The starting design was a helical minibinder of 88 residues, set against a bacterial YdhG-like domain-containing protein.

Target sequence: MSDVKTKKNNQSPLDFINTVAHTTRKEDSLYLLELMETVTGKKPVMWGDSIVGYDEYEMVYASGRKAHWPMVGFSPRKQNLSIYIMPGFSIIDDLLPVLGKHKTSKACLYINKLADVDLDILKQIIERAITYMRAKY

Starting design: MLEELRREHREIVEEIRGLPPEEQERRAWRAAMLAFKFDGEVFIRYSRARKAGRDPGMSREEYRAFRRLMNEYIARLFELAEEARAAQ

Computed backbone of the complex, before any changes:
């Protein structure tokens, strides 16, 4: 049985980020909040308890079930920042080797702190992701 | 250089527009993916040269113009793919 899906809600993204105890992660989250708003031209919206998302698209599962997800987003986690790259990594596999310290799993790019990465490369990753998602959906 | 790219971009778009809708959609997506990779290649080369204090081979203004040109081209290709899909 699948879990209840993450949904948009009315919680303030800024209020949520201000609850992040880890000082560096909070500061990095504030940076990402503005960066993604600038790149997407969309206001941030909370999805579930911890995801800050920008724009949205409809996903159709093999079963025929429909769900909505943000096109790009991030989540400050206990150990890192999770950045959601919904197109997957093939469209950015030329950029990942030059990004800096990171890990990847499925649609998530994991970064411990923004000081570990080239912010210009990260911005281009986000720009490419949102451009791809808007063209596909 | 940039004028040559602009001409090549126009020619590619015109060639694609002359194809059946399914082929237009496929070709436009492929061209957009190739454009992403070329744009990335130039970006990486430029950024690394600048950070190393080497001559990147173009001015900052020229690089910004290149970025605008590539962004416009990619956007046009995705628009063409969308129009082709709608025509199917």

The binder's second helix supplied most of the interface. Its Trp29 and Met33 lay against the target's Tyr132, Phe36 against Arg128 and Thr131, Phe43 against Asp120, Ile121 and Gln124, and Ile44 against Leu95 and Val98. Binder Lys37 formed salt bridges with target Asp93 and Asp94, as did Lys51 with Asp118. From the binder's third helix, Arg67 paired with Glu127 and Phe78 rested on Thr131 and Ala135.

All structures and changes in binding described here were computed, and none was measured. Each mutant was made from the working design, the best so far, and compared with it. Changed residues always belong to the binder, and residues numbered 90 or above to the target.

## Mutant 1: Met58 and Phe78

Isoleucine in place of Met58, with leucine in place of Phe78, gave a poorer predicted binder. Neither residue at loop position 58 touched the target steadily. Leu78 still met Thr131 and Ala135 and added Tyr132, but Met33 shifted from Tyr132 to Ile91, and Trp29 lost Ala135 and Lys136. The smaller leucine may have unsettled this end of the interface, although the two changes were not separated.

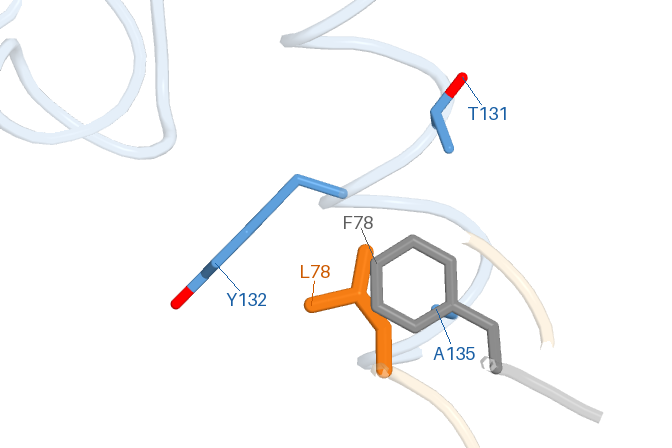
Leucine in place of Phe78 beside Thr131, Tyr132 and Ala135, with the old side chain gray, the new one orange and target residues blue. Here and below, any dashes link polar atoms that lie close in one sampled model; a bond that most other predictions lack is treated as absent in the text.

## Mutant 2: Gly18

With arginine in place of Gly18, the design ranked lower and could not be placed reliably on the target. The glycine, in the first helix, had made no lasting target contact, so the contacts offered no explanation.

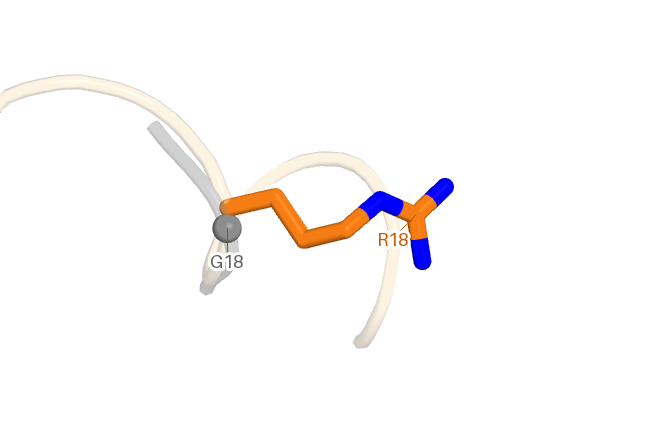
Arginine in place of Gly18, laid onto the earlier design's pose, with no target residue close enough to draw.

## Mutant 3: Lys37

Histidine in place of Lys37 made predicted binding much weaker, and the binder's position became uncertain. Despite lying near the like charge of Arg128, the lysine had paired with Asp93 and Asp94 and hydrogen-bonded to the backbone of Ser90. Histidine, shorter and mostly uncharged, probably could not serve this acidic patch.

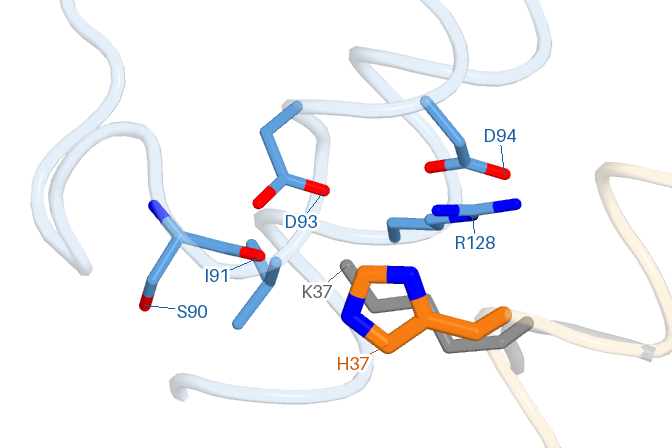
Histidine in place of Lys37, with target Ser90, Ile91, Asp93, Asp94 and Arg128.

## Mutant 4: Phe43 and Arg48

Asparagine in place of Phe43 and aspartate in place of Arg48 were together predicted to be strongly deleterious. No dependable binding geometry emerged. The phenylalanine had covered Asp120, Ile121 and Gln124, whereas the arginine had only grazed Val98. A new negative charge near an aspartate-rich surface may have been unfavorable, but either change could have been responsible.

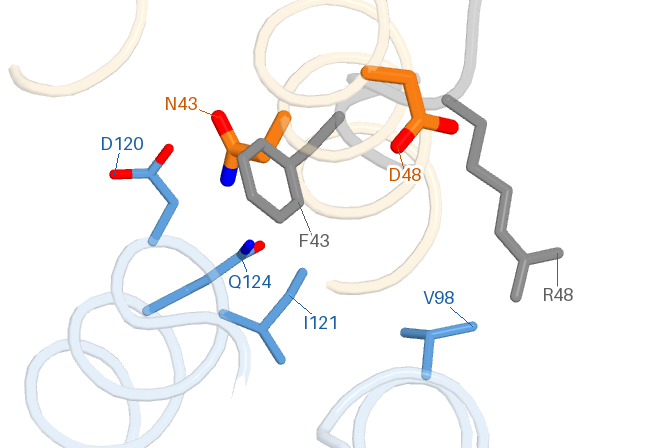
Asparagine in place of Phe43 and aspartate in place of Arg48, with target Val98, Asp120, Ile121 and Gln124.

## Mutant 5: Phe36

Tyrosine in place of Phe36 sharply decreased predicted affinity and left the arrangement of the complex in doubt. Phe36 had leaned against Arg128 and Thr131, with a backbone hydrogen bond to Arg128. Tyrosine adds only a hydroxyl, which suggested that the site had little tolerance for extra length or polarity at the ring's tip.

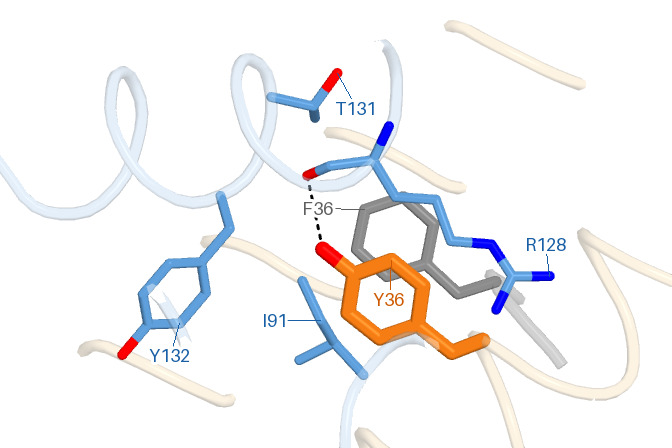
Tyrosine in place of Phe36, with target Ile91, Arg128, Thr131 and Tyr132.

## Mutant 6: Phe78

The mutant with asparagine in place of Phe78 ranked far lower and had no well-defined placement. The ring had lain over Thr131 and Ala135, whose methyl groups offer a small nonpolar surface. A short, polar amide was presumably a poor cover for it.

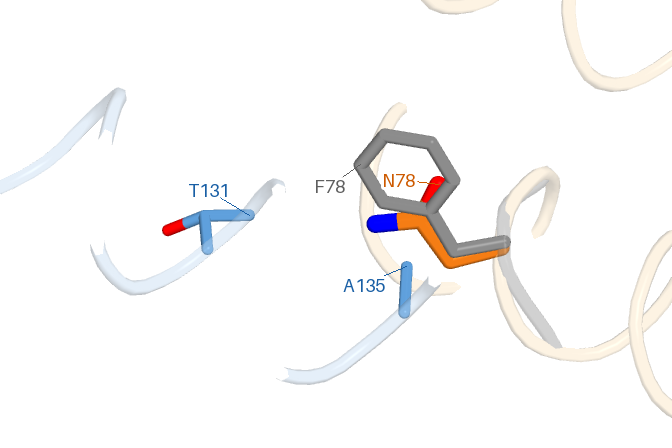
Asparagine in place of Phe78, laid onto the earlier design's pose, with target Thr131 and Ala135.

## Mutant 7: Ala84

Glycine in place of Ala84 gave a better predicted binder, which became the working design. Neither residue, late in the third helix, engaged the target steadily. Elsewhere, Arg67 gained a hydrogen bond to Gln124, but that bond had also appeared in the lower-ranked first mutant, so it did not readily explain the gain.

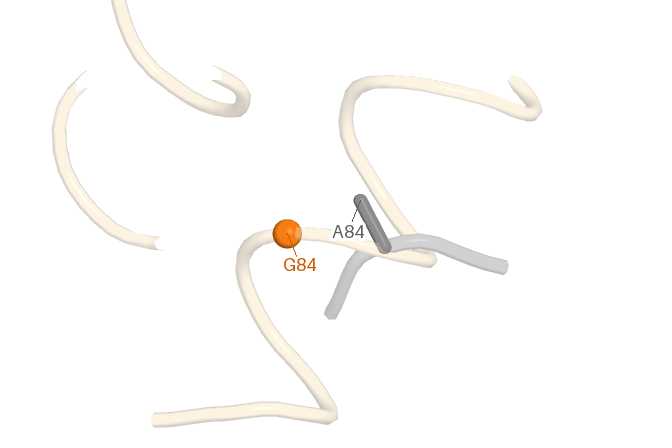
Glycine in place of Ala84, with no target residue near enough to show.

## Mutant 8: Phe36 and Arg48

Predicted binding was much weaker with leucine in place of Phe36 and glutamine in place of Arg48. The binder no longer had a reliable position. In the working design, Phe36 lay against Arg128 and Thr131, and Arg48 against Val98. Leucine lacks the ring's broad face and glutamine lacks the arginine's charge, and either loss might have mattered.

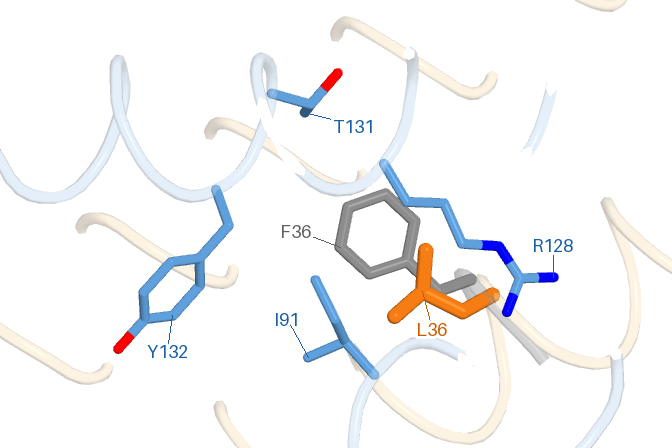
Leucine in place of Phe36, with target Ile91, Arg128, Thr131 and Tyr132.

## Mutant 9: Arg67

Phenylalanine in place of Arg67 was predicted to be highly deleterious, and no convincing complex was found. The arginine had offered a hydrogen bond to Gln124 and a salt bridge to Glu127. A nonpolar ring can supply neither, which probably accounted for the fall.

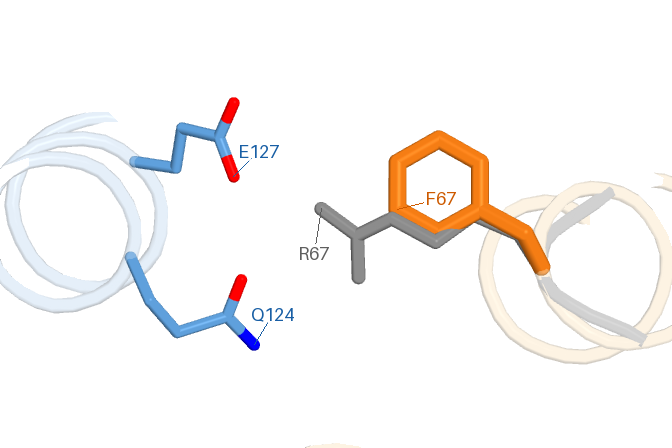
Phenylalanine in place of Arg67, laid onto the earlier design's pose, with target Gln124 and Glu127.

## Mutant 10: Phe43 and Glu72

With threonine in place of Phe43 and arginine in place of Glu72, predicted affinity increased, and both changes were carried forward. Thr43 stayed against Asp120 and hydrogen-bonded to Gln124, which the ring had merely touched. New hydrogen bonds joined the Gly40 backbone to Gln124 and Ser47 to Asp118, and Arg50 paired with Asp120. Meanwhile Trp29 drew away from Ala135 and Lys136, and Phe36 from Thr131.

The smaller side chain may have let the second helix settle closer to this polar patch. Position 72 had no steady target contact before or after, but its charge reversal could have helped from a distance, so neither change could take the credit alone.

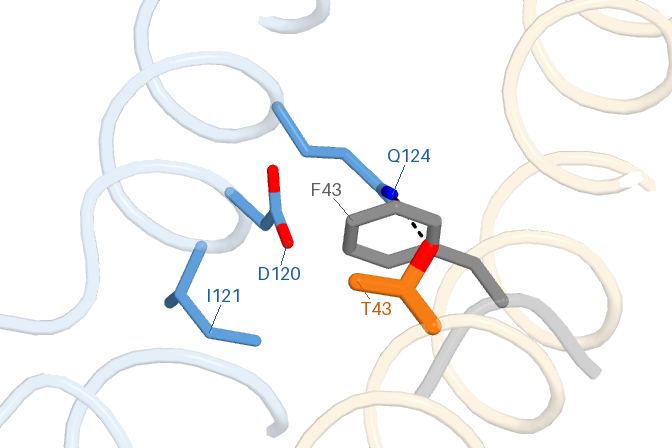
Threonine in place of Phe43, with target Asp120, Ile121 and Gln124.

## Mutant 11: Arg67 and Phe78

Combining histidine in place of Arg67 with asparagine in place of Phe78 produced a far poorer predicted binder, with no trustworthy placement. The changes removed both the arginine paired with Glu127 and the ring that now spanned Thr131, Tyr132 and Ala135. Asn78 alone had already been costly, so the histidine's share remained unknown.

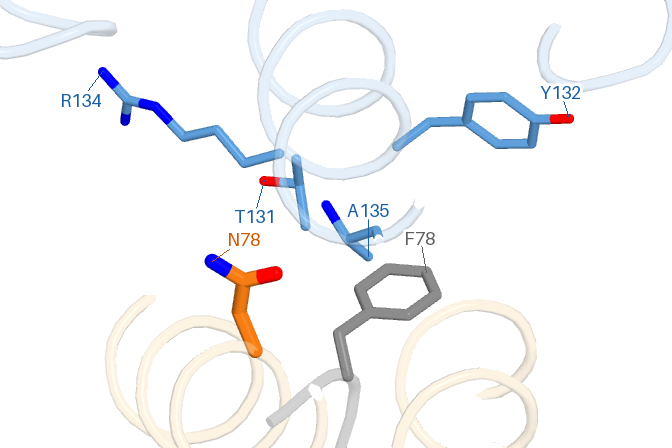
Asparagine in place of Phe78, with target Thr131, Tyr132, Arg134 and Ala135.

## Mutant 12: Phe78

Tyrosine in place of Phe78 ranked the design far lower and left its docking unresolved. Keeping an aromatic ring was therefore not enough at Thr131, Tyr132 and Ala135. Taken with the asparagine result, this suggested that a polar group was unwelcome here, though the hydroxyl's bulk could also have interfered.

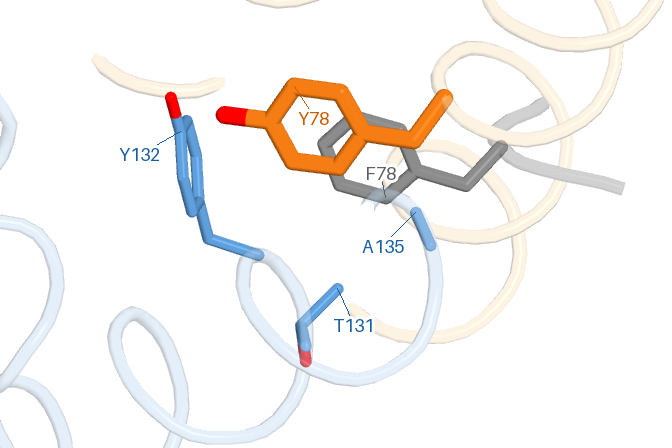
Tyrosine in place of Phe78, with target Thr131, Tyr132 and Ala135.

## Mutant 13: Arg67

Predicted affinity decreased steeply with glutamine in place of Arg67. The glutamine hydrogen-bonded to Gln124, against which the arginine had been lying, but the salt bridge to Glu127 was gone. A neutral hydrogen bond apparently could not make up for the ion pair.

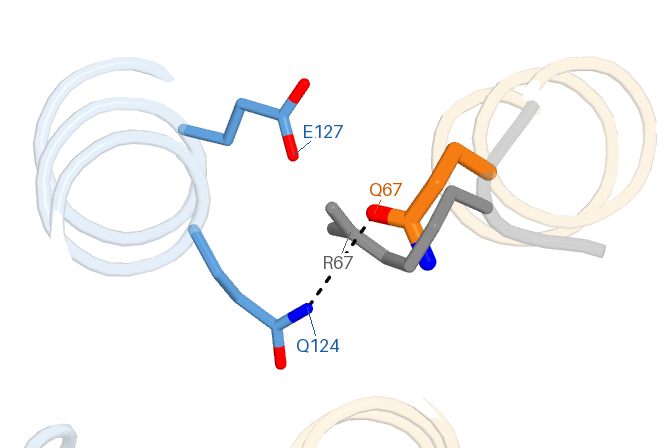
Glutamine in place of Arg67, with target Gln124 and Glu127.

## Mutant 14: Arg67

Lysine in place of Arg67 made predicted binding far weaker. Although still positive, it only brushed Gln124 and Glu127. Phe36 regained Thr131 and Asp39 hydrogen-bonded to Gln124, but Gly40 lost its bond to that glutamine, and Asp120 lost its salt bridges to Arg50 and the third helix's Arg60. The position seemed to need the reach and broad guanidinium group of arginine as well as its charge.

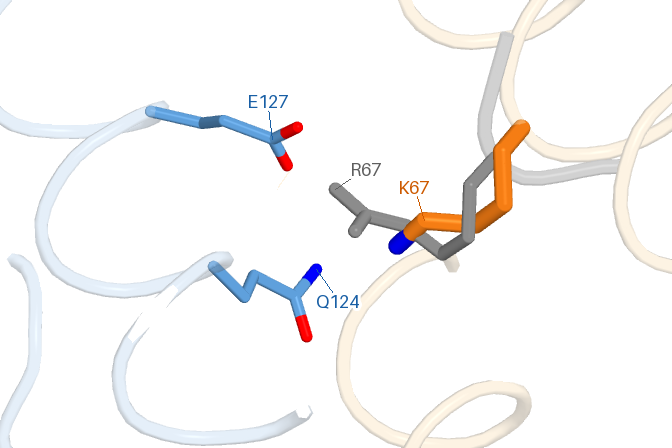
Lysine in place of Arg67, with target Gln124 and Glu127.

## Mutant 15: Glu8

Alanine in place of Glu8 was predicted to be beneficial, and this mutant became the working design. Position 8, in the first helix, had no steady contact with the target in either form, while Phe36 recovered its contact with Thr131. Alanine favors helices and the change removed a negative charge, but any link to the interface was indirect and uncertain.

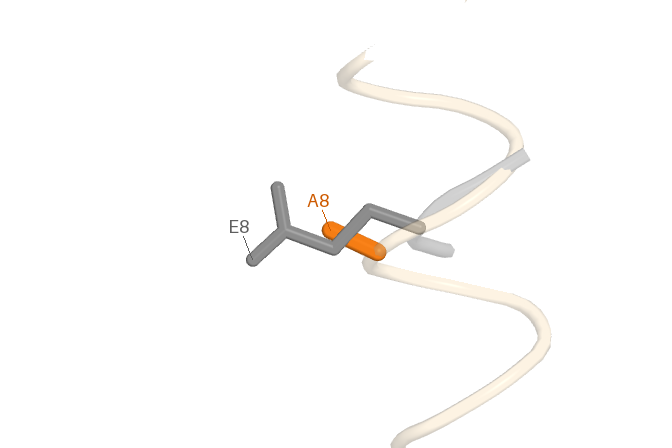
Alanine in place of Glu8, with no target residue within drawing range.

## Mutant 16: Arg60

The design ranked lower with lysine in place of Arg60. The arginine had formed a salt bridge with Asp120, whereas the lysine found no lasting partner on the target. As at position 67, the shorter cation seemed unable to hold the carboxylate.

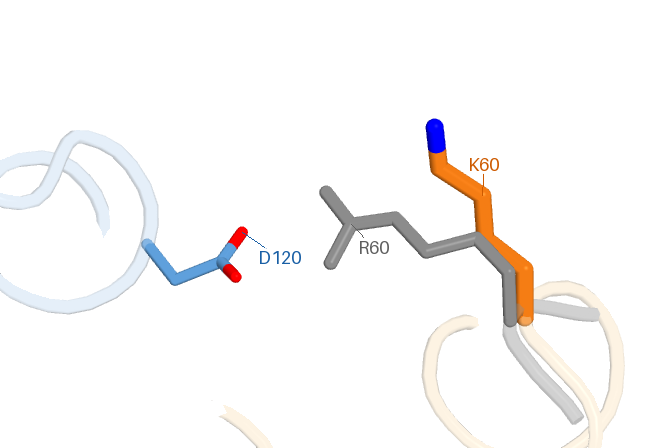
Lysine in place of Arg60, with target Asp120.

## Mutant 17: Asp39 and Arg60

Histidine in place of Asp39, together with lysine in place of Arg60, gave a much poorer predicted binder. Lys60 again missed Asp120. His39 pressed against Gln124, which the aspartate had scarcely reached, and Arg67 lost its contact with that glutamine. The drop exceeded that for Lys60 alone, suggesting that the histidine added a cost, perhaps by crowding Arg67.

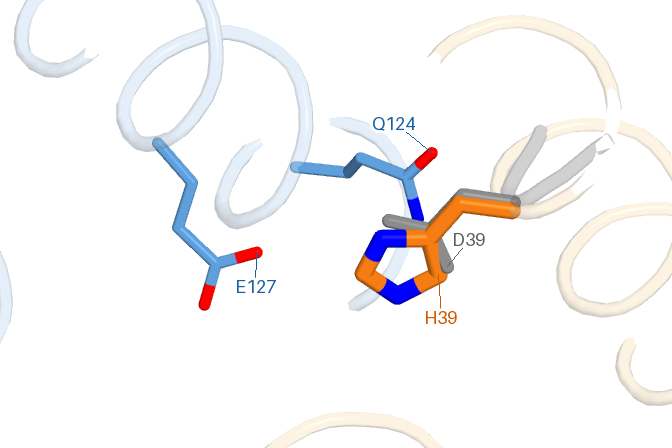
Histidine in place of Asp39, with target Gln124 and Glu127.

## Mutant 18: Phe36

Tyrosine in place of Phe36, now made in the current working design, was predicted to be strongly deleterious. This time its contacts could be traced. Tyr36 stayed against Arg128, kept the backbone hydrogen bond, added a bond to that residue's own backbone, and traded Thr131 for Ile91. However, Met33 left Tyr132, and Lys37 lost its salt bridges to Asp93 and Asp94. Accommodating the hydroxyl appeared to cost the neighboring residues more than the new bond returned.

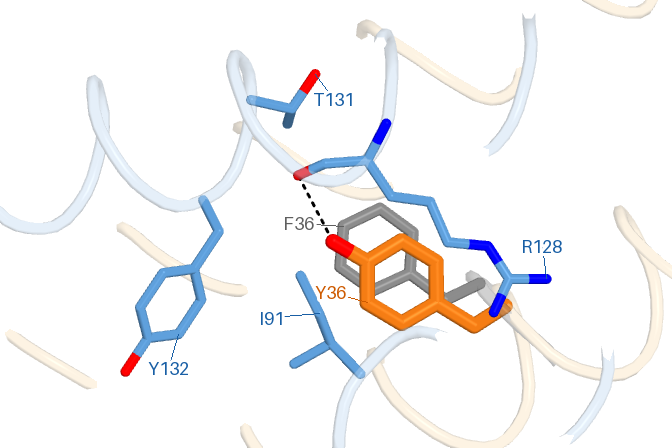
Tyrosine in place of Phe36, with target Ile91, Arg128, Thr131 and Tyr132.

## The final design

The best design overall was mutant 15, which carried alanine in place of Glu8, threonine in place of Phe43, arginine in place of Glu72 and glycine in place of Ala84. It ranked far higher than the starting design, and its interface was predicted with confidence.

Final design: MLEELRRAHREIVEEIRGLPPEEQERRAWRAAMLAFKFDGEVTIRYSRARKAGRDPGMSREEYRAFRRLMNRYIARLFELAEEGRAAQ

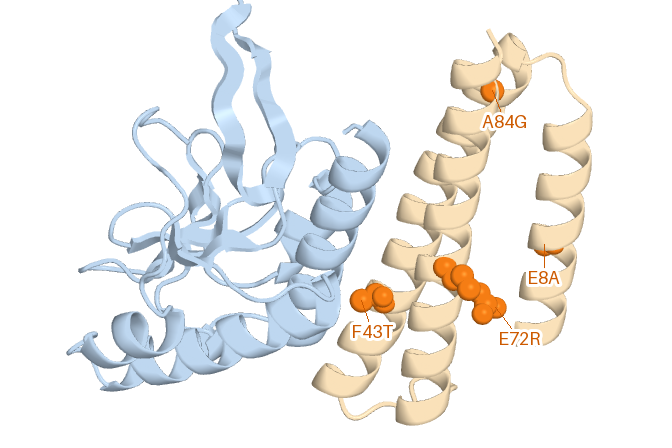
The whole final complex, with the target pale blue, the binder pale orange and the side chains that differ from the start as orange spheres.

## What the predictions favored

On the target's Arg128, Thr131, Tyr132 and Ala135, the predictions favored nonpolar side chains, specifically phenylalanine at binder positions 36 and 78. Trp29 and Met33 completed this cover and Ile44 met Leu95 and Val98, though these three were never varied.

At the acidic residues, the predictions favored long, positive side chains: Lys37 for Asp93 and Asp94, Arg60 for Asp120 and, most firmly, Arg67 for Glu127. The untested Arg50 and Lys51 added salt bridges to Asp120 and Asp118. Around Gln124 and Asp118, the best design used small hydrogen-bonding residues, Gly40, Thr43 and Ser47, with Asn71 bonding to nearby Glu127. The threonine was favored only as tested, alongside Arg72, and the gains at positions 8 and 84 lacked a clear explanation in the contacts.

The predictions argued against tyrosine at 36 or 78, asparagine at 78, histidine at 37 and probably at 39, and any tested replacement of Arg60 or Arg67. Leucine for either phenylalanine and changes to Arg48 were also disfavored, though only ever in combination. Above all, they cautioned against assuming that a similar side chain would do, since neither tyrosine for phenylalanine nor lysine for arginine preserved predicted binding.